Client: What surface does this minibinder cover on its target, a CheW-like domain-containing protein from Halomonas?

Target sequence: MATVALVAFEVGSTPYALDARFVHTMAHTPNVSRQIRANALLMAPAVGRLPSHWLTLKDAHGAWQLGVAGNVHLTTLAATQLHPLPPLLKARTHPALCGIGWREDQTPCLLLDGAKLAYPEALTWLSSSDLTAEP

Starting binder: HLSKAERKKQRKMNKFLIKPFTQYADDKYKINMLLLKHNGEPTEENKQKVLKEYKENKAAVAEFAAESQ

Structure prediction before any mutation:
Amino acid sequence: MATVALVAFEVGSTPYALDARFVHTMAHTPNVSRQIRANALLMAPAVGRLPSHWLTLKDAHGAWQLGVAGNVHLTTLAATQLHPLPPLLKARTHPALCGIGWREDQTPCLLLDGAKLAYPEALTWLSSSDLTAEP
Amino acid sequence: HLSKAERKKQRKMNKFLIKPFTQYADDKYKINMLLLKHNGEPTEENKQKVLKEYKENKAAVAEFAAESQ
């Protein structure tokens, strides 16, 4: 059976998952300057929690780190449990959102394509900001 | 033609999607307005461009919700 190992986390109340093969390390503290909180990357407000884990990813410019709050866990879905995003929604969201993961007895999650996740070089001030916490 | 079980599953998935995509549209609007202020280009033209994107994003979610009937 074809399966995918996923790193699962929440941003606000929304569950996301990312193929674990794109996550090179996880740590409780960041160690590179190219770092950003997941809420800022995904254009979501901060939830008043500091990141509990920093995921190390790579893009064309090298390593970067994504800060996630709350619990981070590994899970496995079968390929048949992965669904495409509806086209109307896909055209109007972050380019790295690629699908929906759904195990029937659980809440679905939004799937991120690790090959399309990149550090937002032009928006580096978002990496140090709490701006999404302001009204 | 979808079976009864397949329609129920599709409705549940569609219901799941509406909230996070609505929130994304709303939050992106707020952040993009802050980006205009931060970058020093909060012209009326740039504000209207951000508002237009917001309205289009909200309309897409509304259209998806209507099609999901």

Consultant: A long, largely hydrophobic stretch. The binder's first helix runs from target Trp102 past Leu89 and Met43 to Trp125, while its second lies against target Leu88 and Arg92. All structures and binding outcomes here come from computation, not experiment.

Client: How does p.Asn32Gly + p.Leu35Glu fare?

Consultant: It is expected to enhance affinity and is carried forward. Glycine gives up a faint contact with target Met43, while glutamate keeps leucine's contacts with target Leu123 and Trp125. The contacts don't explain the gain, and neither substitution can be credited alone.

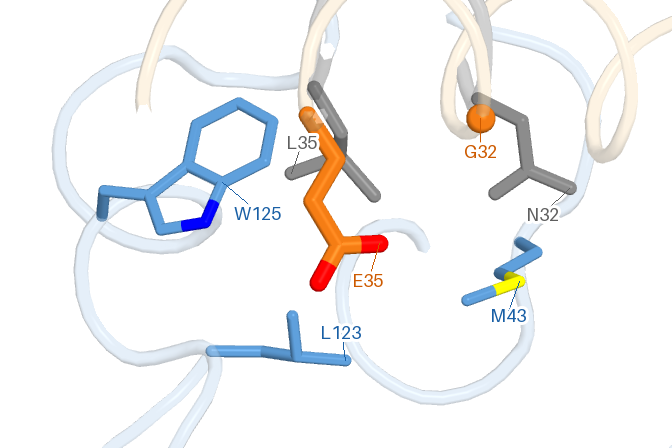
Substitutions p.Asn32Gly + p.Leu35Glu, old side chains gray and new orange, with target Met43, Leu123 and Trp125 in blue. These views use one predicted model apiece and draw its polar contacts as dashes; some don't hold up in repeat predictions, and the text doesn't count them.

Client: And p.Lys19Arg + p.Tyr24Glu + p.Leu34Tyr + p.Ala60Gln?

Consultant: That variant is far inferior by the score, and its position on the target is uncertain. Binder Tyr24 normally meets target Met43, Arg92 and Thr93 and hydrogen-bonds to the His94 backbone. Trading that ring for a charge is a plausible cause, though the other substitutions may contribute.

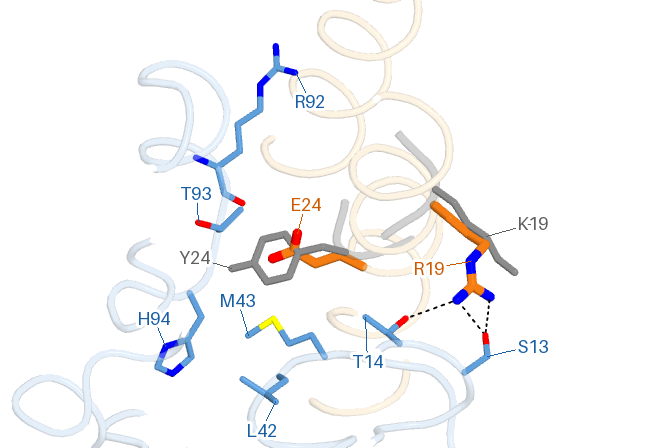
Substitutions p.Lys19Arg + p.Tyr24Glu with target Ser13, Met43 and His94.

Client: What about p.Gln23Ile?

Consultant: Predicted binding is about the same, so it isn't adopted. Either side chain rests against target Pro45.

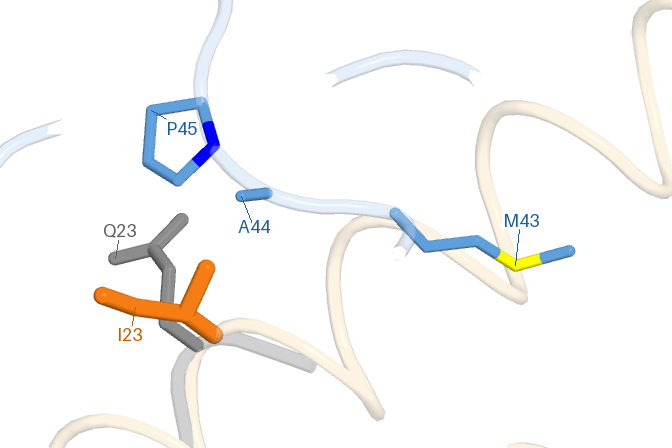
Substitution p.Gln23Ile with target Met43, Ala44 and Pro45.

Client: And p.Phe64Tyr, in the second helix?

Consultant: It is computed to be neutral, and phenylalanine stays. Both rings cover target Pro86 and Leu89. Neither the hydroxyl nor a new contact between binder Phe21 and target Leu97 brings evident benefit.

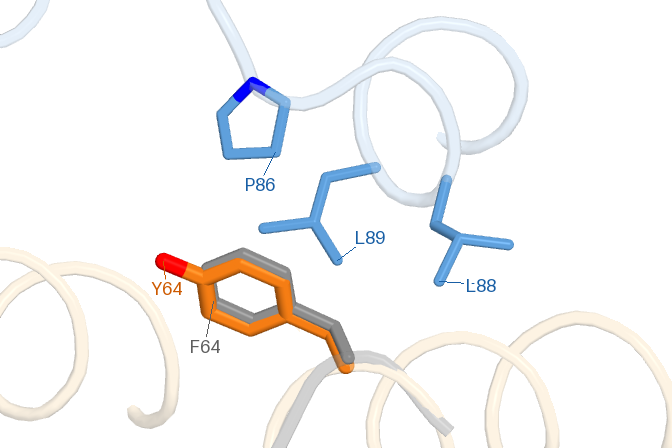
Substitution p.Phe64Tyr with target Pro86, Leu88 and Leu89.

Client: What does p.Gln23Met do?

Consultant: It ties with the best design so far and is set aside. Methionine also meets target Pro45, suggesting that extra hydrophobicity here adds little by itself.

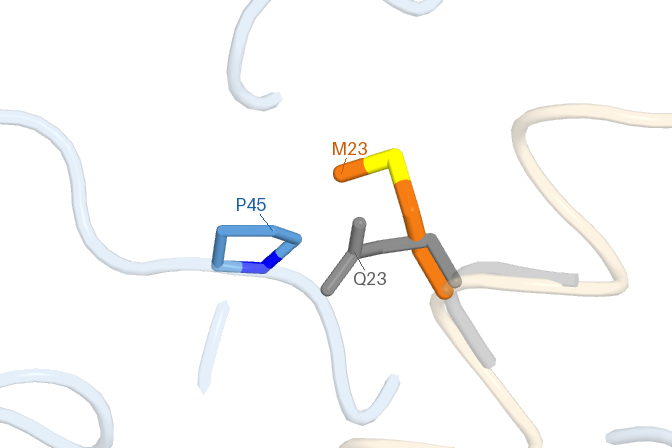
Substitution p.Gln23Met with target Pro45.

Client: How about p.Phe21Asp?

Consultant: It is predicted to diminish binding greatly, leaving no reliable bound arrangement. The binder's phenylalanine nestles among target Leu85, Leu89 and Thr93. Aspartate probably fails because burying a charge there costs its hydration with little in return.

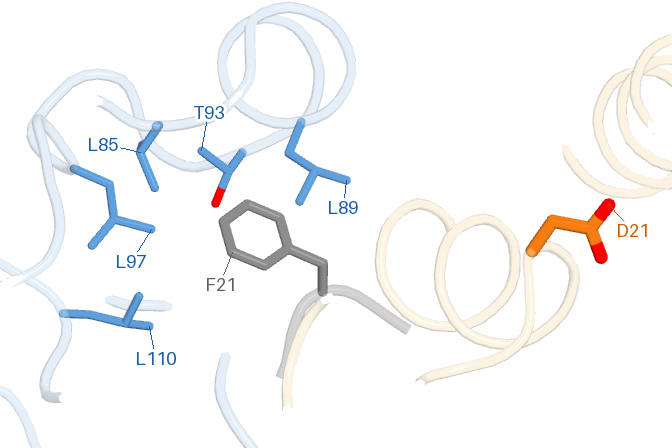
Substitution p.Phe21Asp, laid onto the earlier design's pose, with target Leu85, Leu89 and Thr93.

Client: And p.Met13Ile?

Consultant: This is computed to be favorable and joins the best design so far. Like methionine, isoleucine touches target His83, Ile100 and Trp102. Binder Lys9 gains a hydrogen bond to target His83, and binder Phe21 reaches target Leu97. The stiffer, branched side chain may seat the helix better.

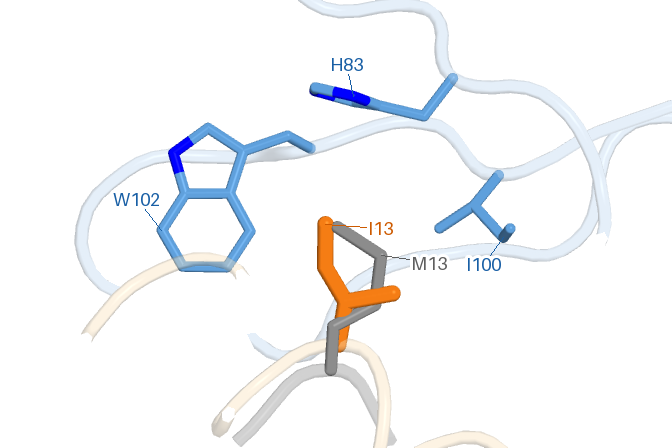
Substitution p.Met13Ile with target His83, Ile100 and Trp102.

Client: What happens with p.Lys9Arg + p.Phe21His + p.Tyr24Met + p.Glu35Pro?

Consultant: The combination is expected to reduce affinity sharply, and the binder cannot be placed with confidence. It replaces the residues hydrogen-bonding to target His83 and His94, makes the ring facing target Leu85 and Leu89 more polar, and puts proline in a helix. Any of these could hurt.

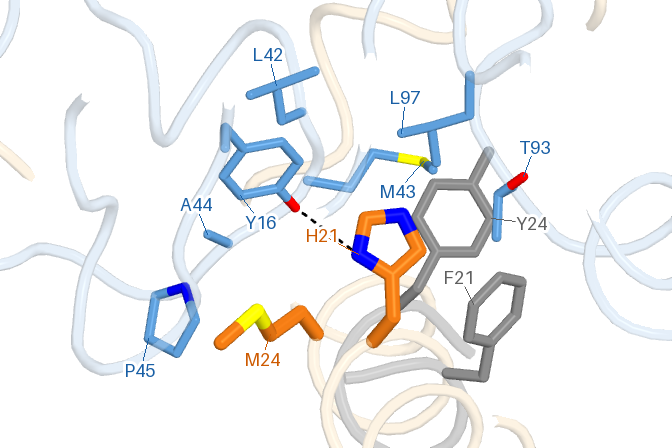
Substitutions p.Phe21His + p.Tyr24Met with target Met43, Thr93 and Leu97.

Client: And p.Pro20Ala + p.Gln23Ile + p.Asp27Gln + p.Glu67Met?

Consultant: This variant is superior by the score, and all four are kept. Binder Gln27 lies more firmly against target Met43 and Ala44 than aspartate does, and binder Tyr24 picks up target Leu42. Alanine only grazes target Thr14 and Leu110, where proline sits snugly, but may suit the helix better. Binder Ile23 and Met67 make only light contact, and binder Lys19 loses its hydrogen bond to target Ser13. The credit cannot be divided.

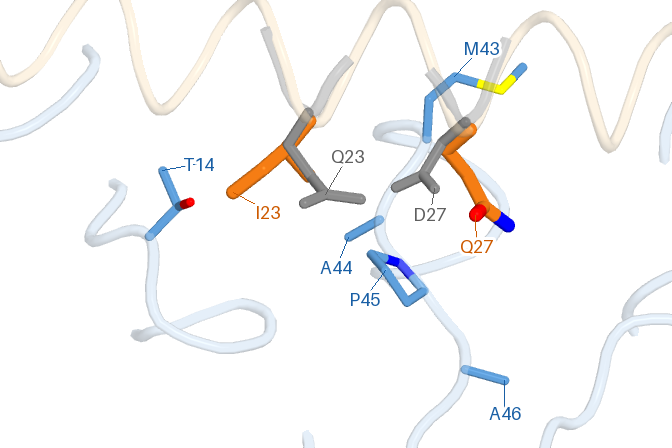
Substitutions p.Gln23Ile + p.Asp27Gln with target Thr14, Met43, Ala44 and Pro45.

Client: What about p.Phe21Val + p.Asn57Tyr?

Consultant: Expected affinity hardly moves, so neither is kept. Valine retains target Leu89 and Thr93 but loses Leu85. Tyrosine, like asparagine, meets target Arg92, whose salt bridge to binder Glu56 disappears. A smaller hydrophobe at position 21 seems tolerable, at least in this pairing.

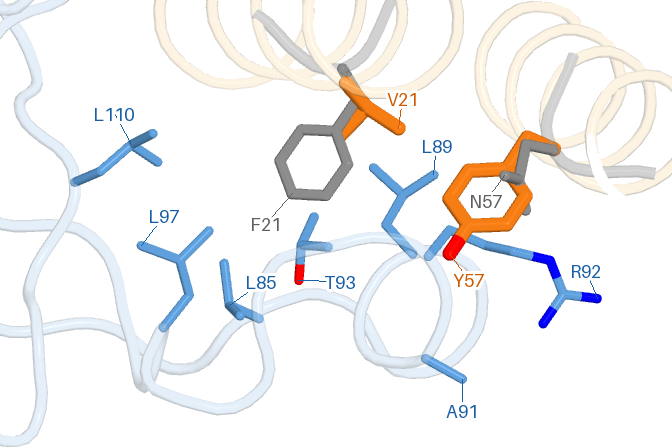
Substitutions p.Phe21Val + p.Asn57Tyr with target Leu85, Leu89, Arg92 and Thr93.

Client: And p.Ala60Val?

Consultant: It is level by the score, and alanine stays. Valine keeps target Leu88 and also reaches Arg92, without apparent reward.

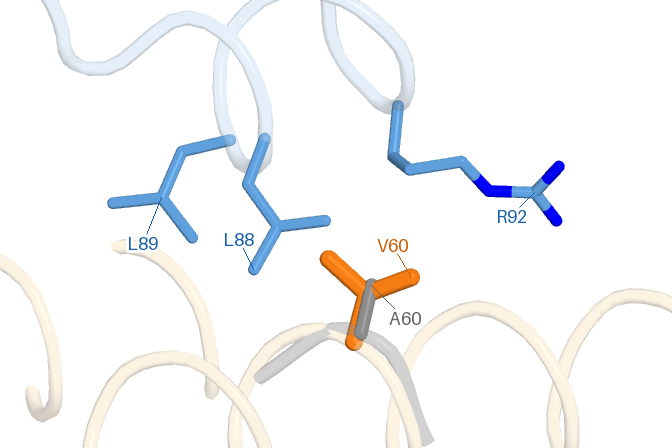
Substitution p.Ala60Val with target Leu88, Leu89 and Arg92.

Client: How does p.Gln27His fare?

Consultant: It is computed to be unfavorable. Histidine keeps target Met43 and Ala44, adding Pro45 and a hydrogen bond to the Ala44 backbone. However, binder Lys9 and Tyr24 lose their hydrogen bonds to target His83 and His94, so accommodating the ring may shift the helix.

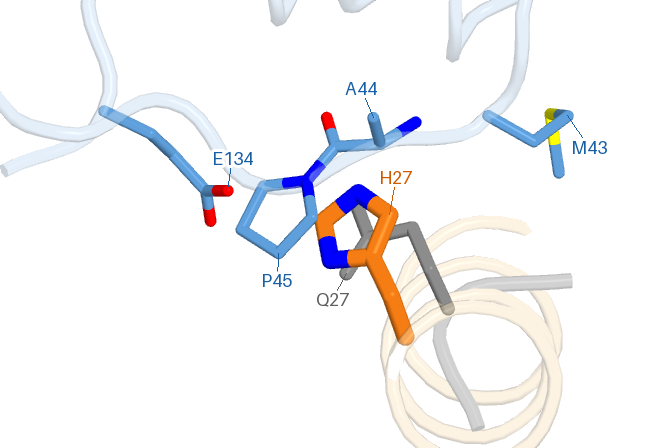
Substitution p.Gln27His with target Met43, Ala44 and Pro45.

Client: And p.Leu17Tyr + p.Asn57His?

Consultant: The pair is predicted to diminish binding markedly. Tyrosine keeps leucine's contacts with target Pro86, Leu89 and Ile100 and adds Leu85, while histidine stays beside target Arg92. Binder Lys9 loses its bond to target His83, and binder Lys12 leaves target Trp102. Tyrosine may be too bulky, though its effect isn't isolated.

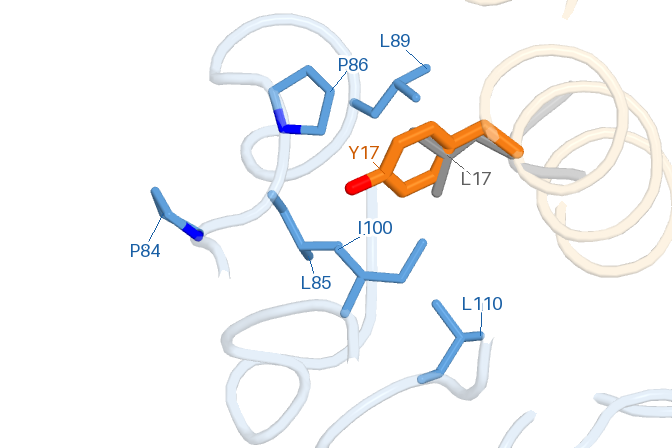
Substitution p.Leu17Tyr with target Leu85, Pro86, Leu89 and Ile100.

Client: What does p.Ala20Leu do?

Consultant: It is inferior by the score. Leucine engages target Thr14 and Leu110 more fully than alanine, but the same two lysine interactions vanish, and binder Phe16 loses target Thr14. Despite some new contacts elsewhere, the larger side chain may nudge the helix out of place.

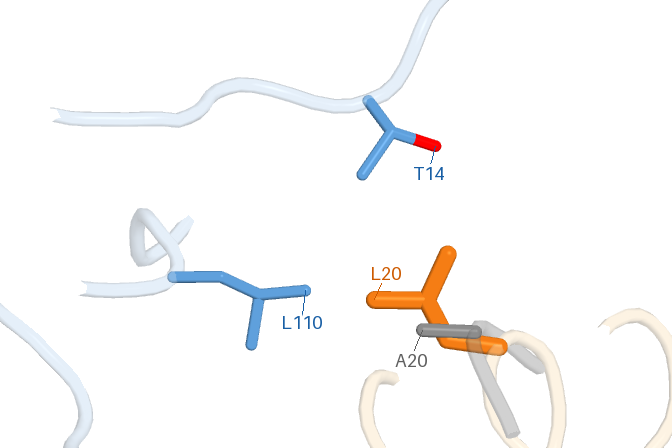
Substitution p.Ala20Leu with target Thr14 and Leu110.

Client: And p.Leu34Ile?

Consultant: Modelled affinity is essentially unchanged, so leucine remains. Isoleucine keeps target Trp125 and adds Leu131, while binder Ile31 loses target Leu126, perhaps an even trade.

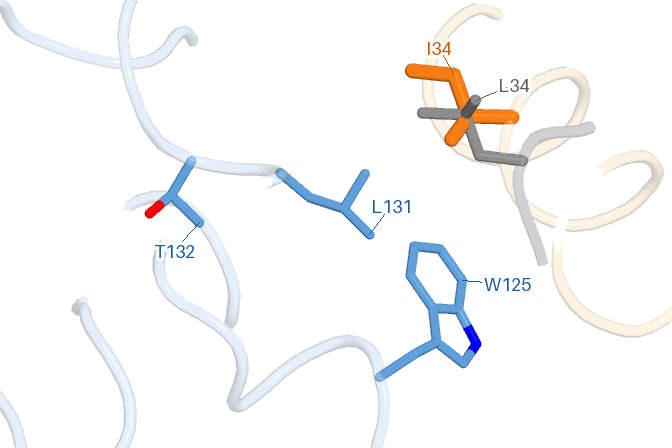
Substitution p.Leu34Ile with target Trp125, Leu131 and Thr132.

Client: How about p.Pro42Asp, in the binder's loop?

Consultant: It is predicted to boost binding and is carried forward. Neither residue touches the target consistently, so the effect is presumably indirect, perhaps through loop geometry. Binder Gln27 and Lys30 gain hydrogen bonds to the backbones of target Leu131 and Asp130, respectively.

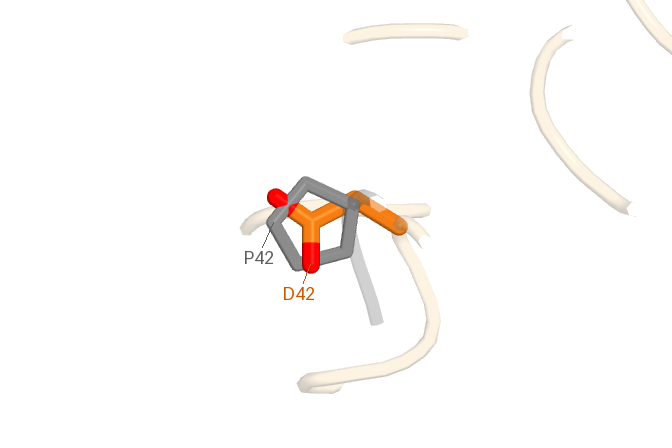
Substitution p.Pro42Asp, with no target residue close enough to draw.

Client: And p.Glu35Arg?

Consultant: It is expected to reduce affinity, so glutamate stays. Both side chains lie against target Trp125, although distant binder Lys12 loses a hydrogen bond to the backbone of target Gln106. The local contacts don't explain the decline.

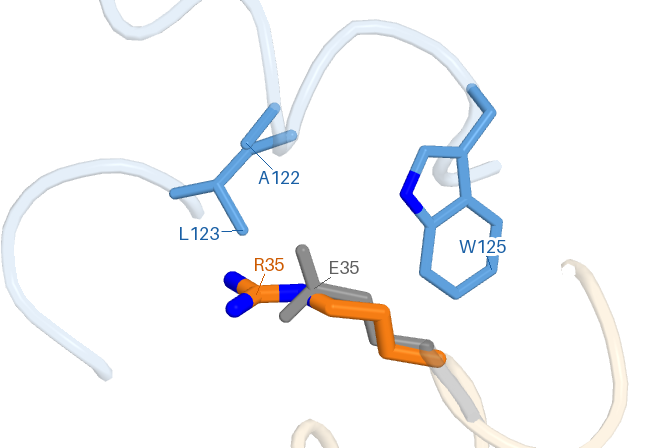
Substitution p.Glu35Arg with target Ala122, Leu123 and Trp125.

Client: Which design is best overall?

Consultant: The one carrying p.Met13Ile + p.Pro20Ala + p.Gln23Ile + p.Asp27Gln + p.Asn32Gly + p.Leu35Glu + p.Pro42Asp + p.Glu67Met. It is far superior to the start by the score, with a confidently predicted interface.

Final binder: HLSKAERKKQRKINKFLIKAFTIYADQKYKIGMLELKHNGEDTEENKQKVLKEYKENKAAVAEFAAMSQ

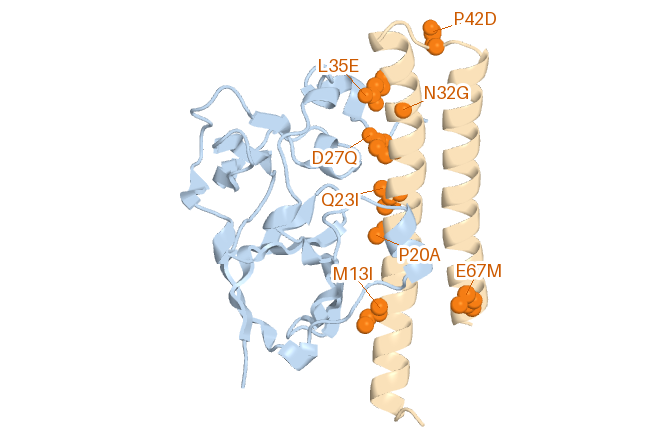
The final complex, target pale blue and binder pale orange, with side chains that differ from the start as orange spheres.

Client: So what does this target want from a binder?

Consultant: The predictions favor a hydrophobic face on the first helix: binder Ile13 against target Ile100 and Trp102, binder Phe16 against target Pro108 and Leu110, and binder Leu17 and Phe21 around target Leu89. Hydrogen bonds flank it, from binder Lys9 to target His83 and from binder Lys12, Tyr24, Gln27 and Lys30 to the target backbone.

In the binder, they also prefer alanine to leucine at 20, glutamine to histidine at 27, glutamate to arginine at 35 and aspartate to proline at 42. Positions 23, 34, 60 and 64 tolerate modest changes. The predictions argue against negative charge at 21 and, less certainly, against enlarging Leu17 or replacing Tyr24. They also disfavor bulk that gains local contact at the cost of hydrogen bonds elsewhere along the helix.